User: The target is a rubrerythrin family protein from Eubacteriales: MMNRKNGPMPRRAEPERQVIAVTDPSPYPPVEVDQKNTHLLVPLSLDLASASGELTAIYQYIYQSILLQESYPVIADTLRRIAIVEMHHMNILGQIMVKLGGSPRAISQFGGRATPWNGTMPSYTKEIKQMLQVDLKSEQDTYHRYLLQAHRISDPNISSILRRIALDEEIHIKIFERFLTEL

The starting design is a 70-residue minibinder: DIKTKIIEKIDSILDKIEESKKSGKKSFTKEDMDKLEKIIERLIEIYKNKPSFVPTLQALLSDLKELKEQ

The two are predicted to dock like this:
């Protein structure tokens, strides 16, 4: 149905301001794995469905964007667009898990235990400074985890994907730092 | 920045263990790896109420356990 019926208005004038970029411009590497390897499903399940995984980030940023839409529309729009980037990350991680012989269930695995993702994992703070502080800390932890995983995982296809995903997280860190400074 | 220092320190030790195994030099005993495992487990307990960092510690612990099994 929808395509763009409101395509390029000229521009409406042109935007007098530019939309904040939320993703690195380089392409994502191909989603490949060297071989099926179910041992790698454990760390990837943490990336997908742990309390600091992609699913938590997606919902947390959408929650925040809904609450901030009227008072801080630029921040709300940016959070929504970041959430879309995290959905892309989740899709890539899920495809890797399938190629490794697993399933991208919303369940994190550690120590032989499985923890379903649940709605208590996102932060529900309502004050914008606290929201942005939580987001910054989560993005920093996630950035360092992706770099750590990229260093330690020997499959170069997976390692290069994790390094590329980390570039997006680094951009998100800078965005949240800027918002906190300008707030 | 204590979190970054924790990650870098443990990651460096894991690198040295991995190099020791690949080179055939047994610079790290099973007892050394058991001590590191207990340290990481203690860190997970310390940070249990800060969930954004726990998965990073879990990843480090999982890697150490794999190295112990090699």
């Amino acid at each position: 149905m929808m395509n763009r019926k409101n395509g390029p208005m000229p521009r409406r004038a042109e935007p007098e301001r530019q939309v904040i970029a939320v993703t690195d411009p380089s392409p994502y590497p191909p989603v490949e794995v060297d071989q099926k390897n179910t041992h790698l499903l454990v760390p990837l399940s943490l990336d997908l469905a742990s309390a600091s995984g992609e699913l938590t980030a997606i919902y947390q940023y959408i929650y925040q964007s809904i609450l901030l839409q009227e008072s801080y529309p630029v921040i709300a729009d940016t959070l929504r667009r970041i959430a879309i980037v995290e959905m892309h990350h989740m899709n890539i991680l899920g495809q890797i898990m399938v190629k490794l012989g697993g399933s991208p269930r919303a369940i994190s695995q550690f120590g032989g235990r499985a923890t379903p993702w649940n709605g208590t994992m996102p932060s529900y703070t309502k004050e914008i400074k606290q929201m942005l502080q939580v987001d910054l800390k989560s993005e920093q932890d996630t950035y360092h985890r992706y770099l750590l995983q990229a260093h330690r995982i020997s499959d170069p296809n997976i390692s290069s994907i994790l390094r590329r995903i980390a570039l997006d997280e680094e951009i998100h860190i800078k965005i949240f730092e800027r918002f906190l400074t300008e707030l | 920045d204590i979190k970054t220092k924790i990650i870098e320190k443990i990651d460096s030790i894991l690198d040295k263990i991995e190099e020791s195994k690949k080179s055939g030099k047994k610079s790290f005993t099973k007892e050394d790896m058991d001590k590191l495992e207990k340290i990481i487990e203690r860190l997970i307990e310390i940070y249990k109420n800060k969930p954004s960092f726990v998965p990073t510690l879990q990843a480090l612990l999982s890697d150490l356990k794999e190295l112990k099994e090699q």

Where do they meet?

Model: Binder helix 1 faces the target's Leu148, His151 and Arg152, with its own Asp11, Asp15 and Glu18 forming salt bridges to that arginine. Binder helix 3 lies along the same target helix, including Asp141 and Arg145, and reaches target loop residues Ser50, Ser52 and Phe110. All structures, and all verdicts on whether a mutation strengthens, weakens or maintains binding, are computed rather than measured.

User: What if the first step changes Asp11 to Asn, Leu14 to Ile and Asp15 to Glu?

Model: The trio is predicted to impair binding. All three original residues touch the target's Arg152, and neutral Asn cannot keep Asp11's salt bridge. That may contribute, but the variant has no reliable placement to inspect. The starting design remains the running best.

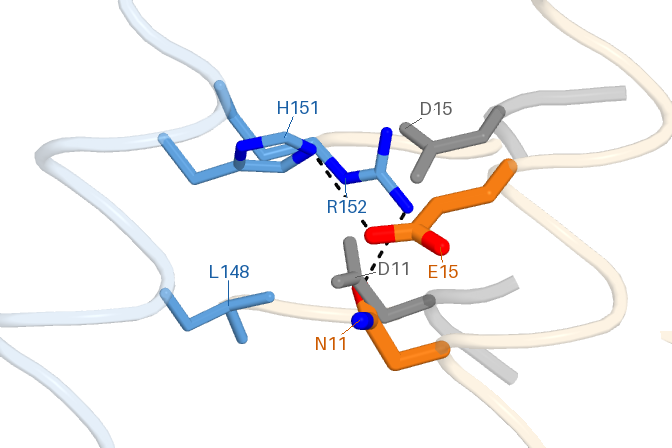
Asp11 to Asn and Asp15 to Glu near target Leu148, His151 and Arg152, with old side chains gray, new ones orange and target residues blue. Each close-up shows one of several predicted models, with close polar atoms joined by dashes; only those that persist from model to model count as bonds in the text.

User: And Leu14 to Phe, Ser52 to Thr and Leu60 to Lys?

Model: These are predicted to be harmful and are dropped. The original residues meet the target's Arg152, Asp141 and Leu148, respectively. Charged Lys plausibly suits that leucine poorly, though the new contacts are uncertain.

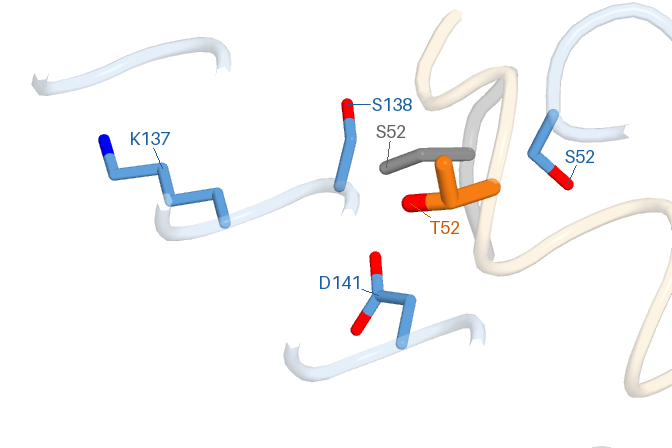
Ser52 to Thr, overlaid on the earlier pose, near target Ser52 and Asp141.

User: What about Ala59 to Ile, in helix 3?

Model: It is predicted to boost binding greatly. Ala only grazes the target's Leu46, whereas Ile rests against target Arg145, Gln149 and Arg152, probably filling space beside their hydrocarbon stems. The binder shifts, bringing Ile44 onto target Phe110 and breaking Lys3's salt bridge to target Asp141. This becomes the running best.

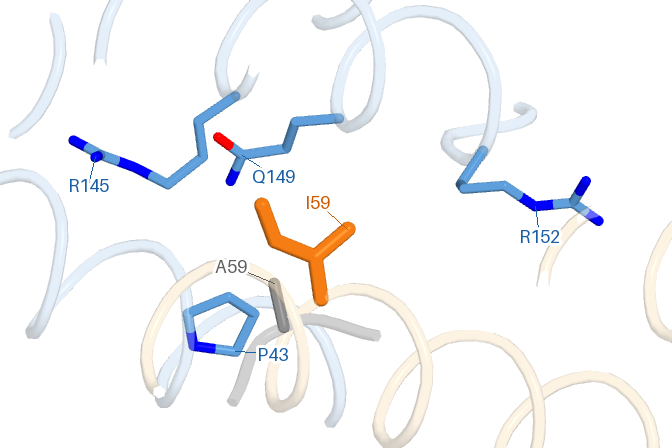
Ala59 to Ile among target Pro43, Arg145, Gln149 and Arg152.

User: From there, how do Ile7 to Met, Ile59 to Met and Leu60 to Asp fare?

Model: They are predicted to be strongly deleterious, so the running best stands. Ile7 hardly reaches the target, but Ile59 supplies the new packing and Leu60 leans on target Leu148 and Arg152. Burying Asp there could be costly, although no dependable pose shows this.

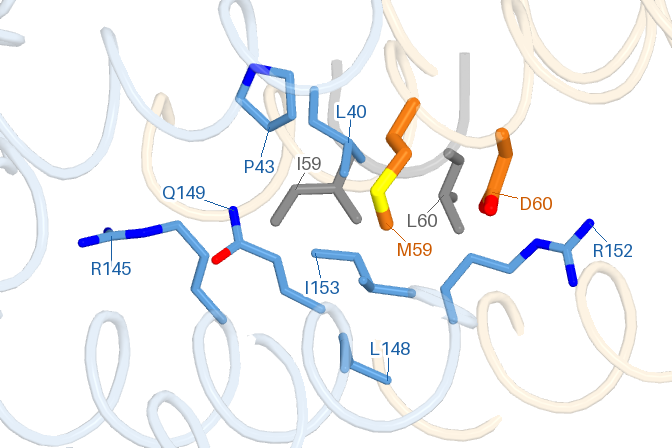
Ile59 to Met and Leu60 to Asp near target Arg145, Leu148, Gln149 and Arg152.

User: What does the binder's Ser52 to Gly do?

Model: It is predicted to diminish binding. Ser hydrogen-bonds to the target's Asp141, while Gly barely makes contact. Losing the hydroxyl, and perhaps loosening helix 3, could explain the result. Ser stays.

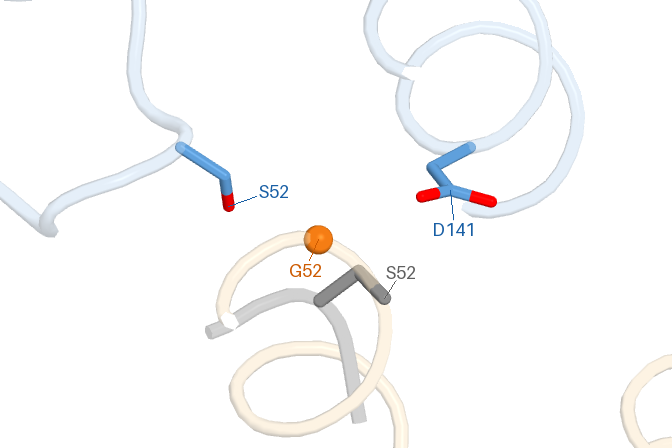
Ser52 to Gly beside target Ser52 and Asp141.

User: Suppose a step combines Pro55 to Asp, Ser62 to His and Lys65 to Arg?

Model: That is predicted to be beneficial, and all three join the running best. Asp55 trades packing on the target's Leu46 and Arg145 for hydrogen bonds to its Ser50 and Ser52. His62 keeps a hydrogen bond to the backbone of target His39 and adds contact with target Val42, while Arg65 leaves that histidine. This step alone cannot apportion the credit.

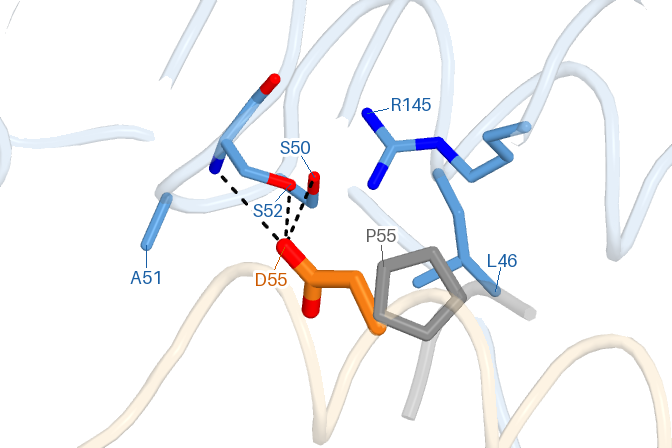
Pro55 to Asp near target Leu46, Ser50, Ser52 and Arg145.

User: How about Leu60 to Phe?

Model: The mutation is predicted to be harmful, so Leu remains. Phe keeps contact with the target's Leu148 and adds its Arg152, but binder Asp55 loses its hydrogen bonds to target Ser52. The bulkier ring may nudge helix 3 out of position.

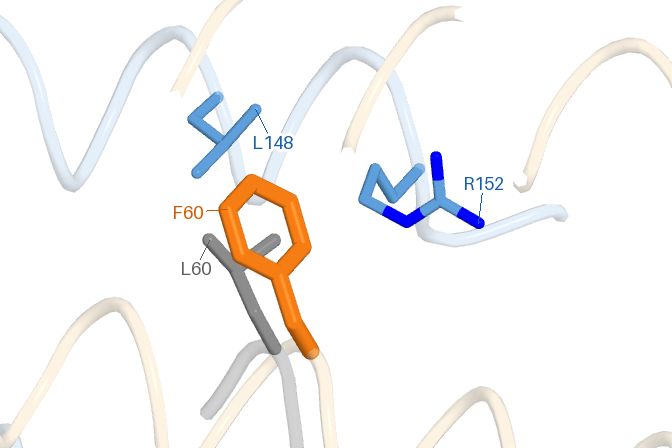
Leu60 to Phe beside target Leu148 and Arg152.

User: And Leu14 to Met, Glu18 to Gln and Pro51 to Val?

Model: Together they are predicted to impair binding severely, and none is kept. Met14 still touches target Arg152 and Val51 still touches target Ala51, while Glu18's salt bridge to the arginine becomes a hydrogen bond. Lost charge may matter, but these modest differences hardly explain so large a drop.

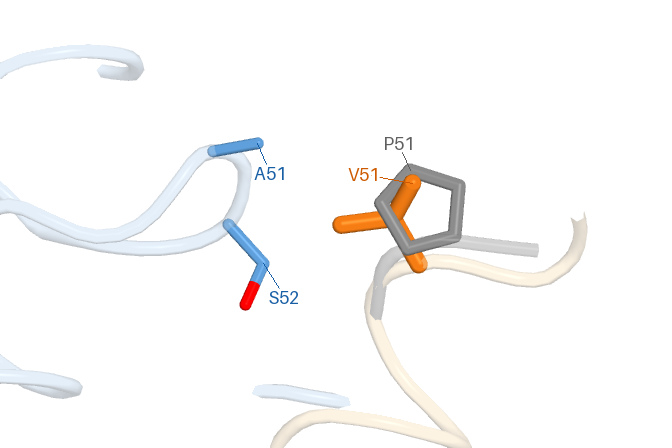
Pro51 to Val beside target Ala51 and Ser52.

User: What happens with His62 to Ser?

Model: This reversal is predicted to diminish binding. Ser scarcely reaches the target's His39, Val42 and Pro43, and binder Glu66 loses its hydrogen bond to that histidine. This suggests that His62, which stays, contributes to the earlier combined gain through its longer reach.

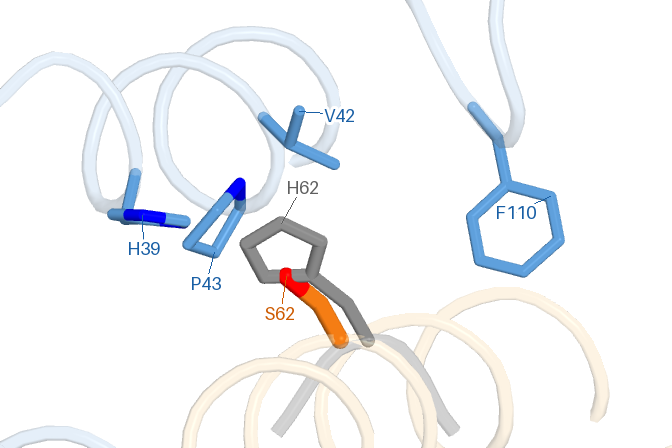
His62 to Ser near target His39, Val42 and Pro43.

User: What about Asp11 to Tyr, Asp55 to Leu and Ile59 to Trp?

Model: The set is predicted to be very harmful and is discarded. Tyr11 gains a hydrogen bond to target His151 but forfeits the salt bridge to target Arg152, and Leu55 swaps hydrogen bonds for packing. Trp59 reaches the target's Leu148 and Arg152, which lose binder Leu60 and Leu14, respectively. The large ring may crowd those leucines out.

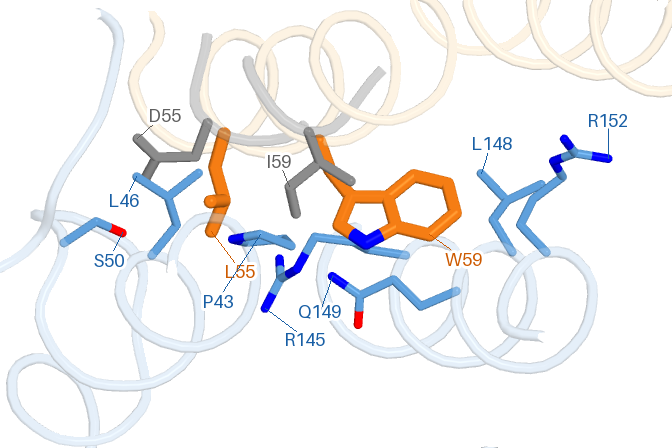
Ile59 to Trp and Asp55 to Leu near target Leu46, Arg145, Leu148 and Arg152.

User: And Asp55 to Lys with Asp63 to Asn?

Model: This pair is predicted to diminish binding sharply, so both aspartates stay. Asp55 hydrogen-bonds to the target's loop serines, and Asp63 pairs with its Arg152. The variant cannot be placed with confidence, but a more positive surface plausibly suits this arginine-bearing site poorly.

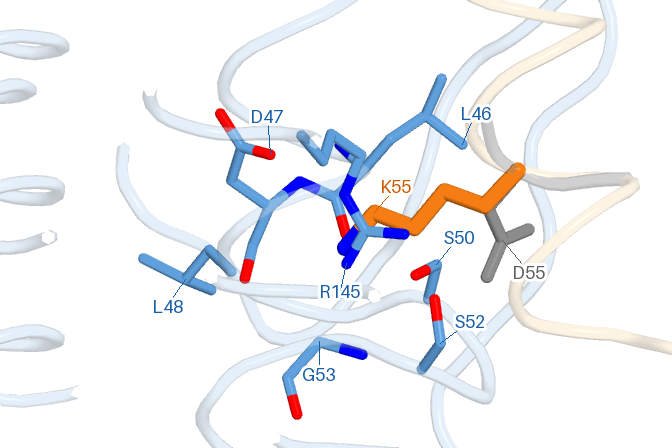
Asp55 to Lys, overlaid on the earlier pose, near target Ser50, Ser52 and Arg145.

User: What does Leu14 to Asp do alone?

Model: It is predicted to be highly deleterious, and Leu is retained. Leu lies against the target's Arg152, whereas Asp yields no trustworthy pose. Although an acid could attract arginine, this position apparently needs nonpolar packing, and another charge may repel the binder's nearby acids.

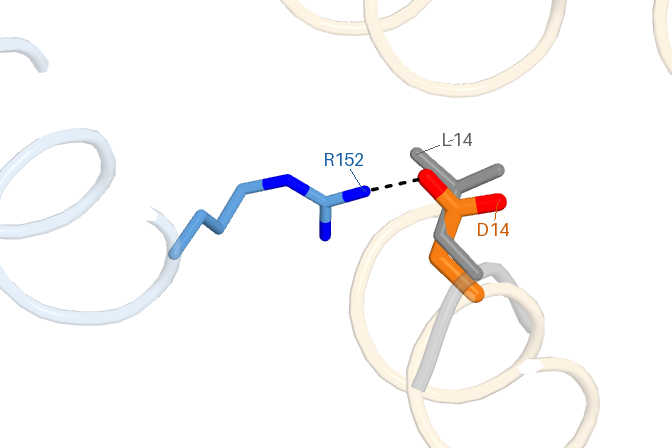
Leu14 to Asp beside target Arg152.

User: How do Ile46 to Lys and Asp55 to Ile fare?

Model: They are predicted to improve binding, and both enter the running best. Position 46, in helix 2, has no consistent target contact before or after. Ile55 exchanges hydrogen bonds for packing against the target's Leu46 and Ser50, and binder Ser52 gains a backbone hydrogen bond to target Ser52. That fit may explain the gain, though neither mutation is tested alone.

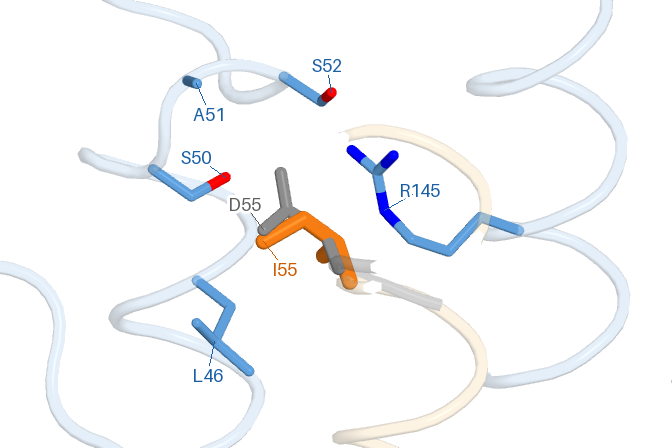
Asp55 to Ile near target Leu46, Ser50 and Ser52.

User: What about Phe53 to Pro and Glu66 to Gln?

Model: This step is predicted to be deleterious and is not carried forward. Gln66 preserves the hydrogen bond and packing with target His39, and neither residue at 53 steadily touches the target. The contacts offer no clear explanation, though proline might distort helix 3.

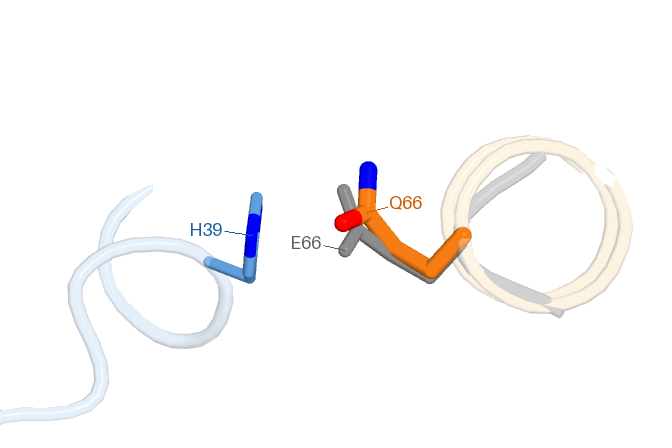
Glu66 to Gln beside target His39.

User: And Pro51 to Ala, Leu60 to Glu and Leu61 to Ile?

Model: They are predicted to impair binding greatly, leaving the running best unchanged. Pro51 only brushes the target, while Leu60 and Leu61 cover its Leu148 and Phe110, respectively. The new arrangement is uncertain, but a charge at 60 is again a plausible liability.

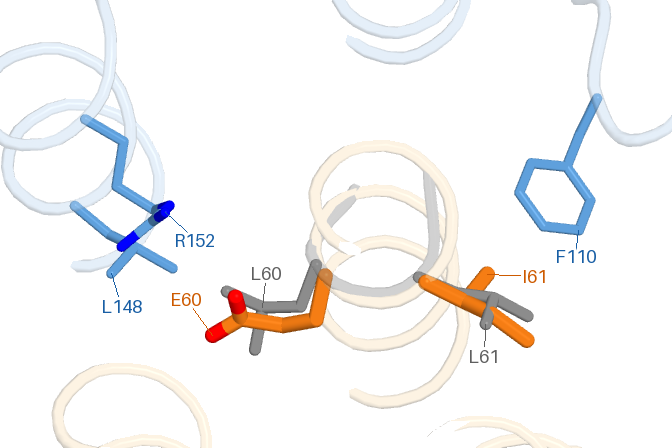
Leu60 to Glu and Leu61 to Ile, overlaid on the earlier pose, near target Phe110, Leu148 and Arg152.

User: Which design is best overall, and what does this target want?

Model: The best carries Ile46 to Lys, Pro55 to Ile, Ala59 to Ile, Ser62 to His and Lys65 to Arg. Together they are predicted to improve binding greatly over the start, with a confidently modelled interface.

Its sequence is: DIKTKIIEKIDSILDKIEESKKSGKKSFTKEDMDKLEKIIERLIEKYKNKPSFVITLQILLHDLRELKEQ

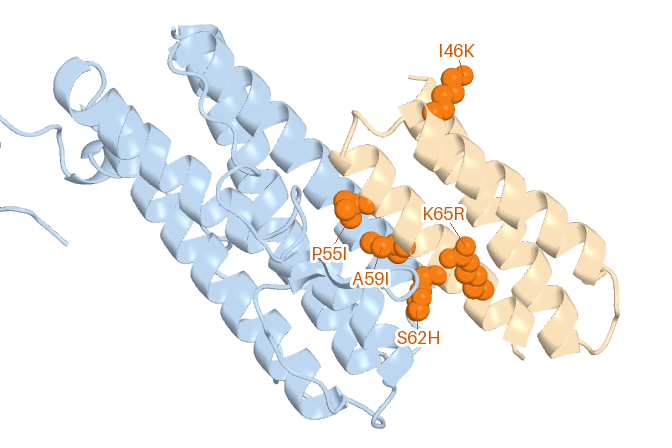
The final complex, with the target pale blue, the binder pale orange and side chains that differ from the start as orange spheres.

The predictions favor surrounding the target's Arg152 with acids at binder positions 11, 15, 18 and 63, plus nonpolar Leu14. Along helix 3, they favor medium-sized hydrophobic side chains: Ile59 against target Pro43, Arg145 and Gln149, Ile55 against target Leu46, Leu60 against target Leu148, and Leu61 against target Phe110. Hydrogen bonds flank this patch, from binder Ser52 to target Asp141 and from binder His62 and Glu66 to target His39.

Single mutations argue against Asp at 14, Gly at 52, Phe at 60 and Ser at 62. Less certainly, since those mutations come in groups, the predictions also disfavor charge at 60, Met or Trp at 59, and neutralizing the acids around the target's Arg152.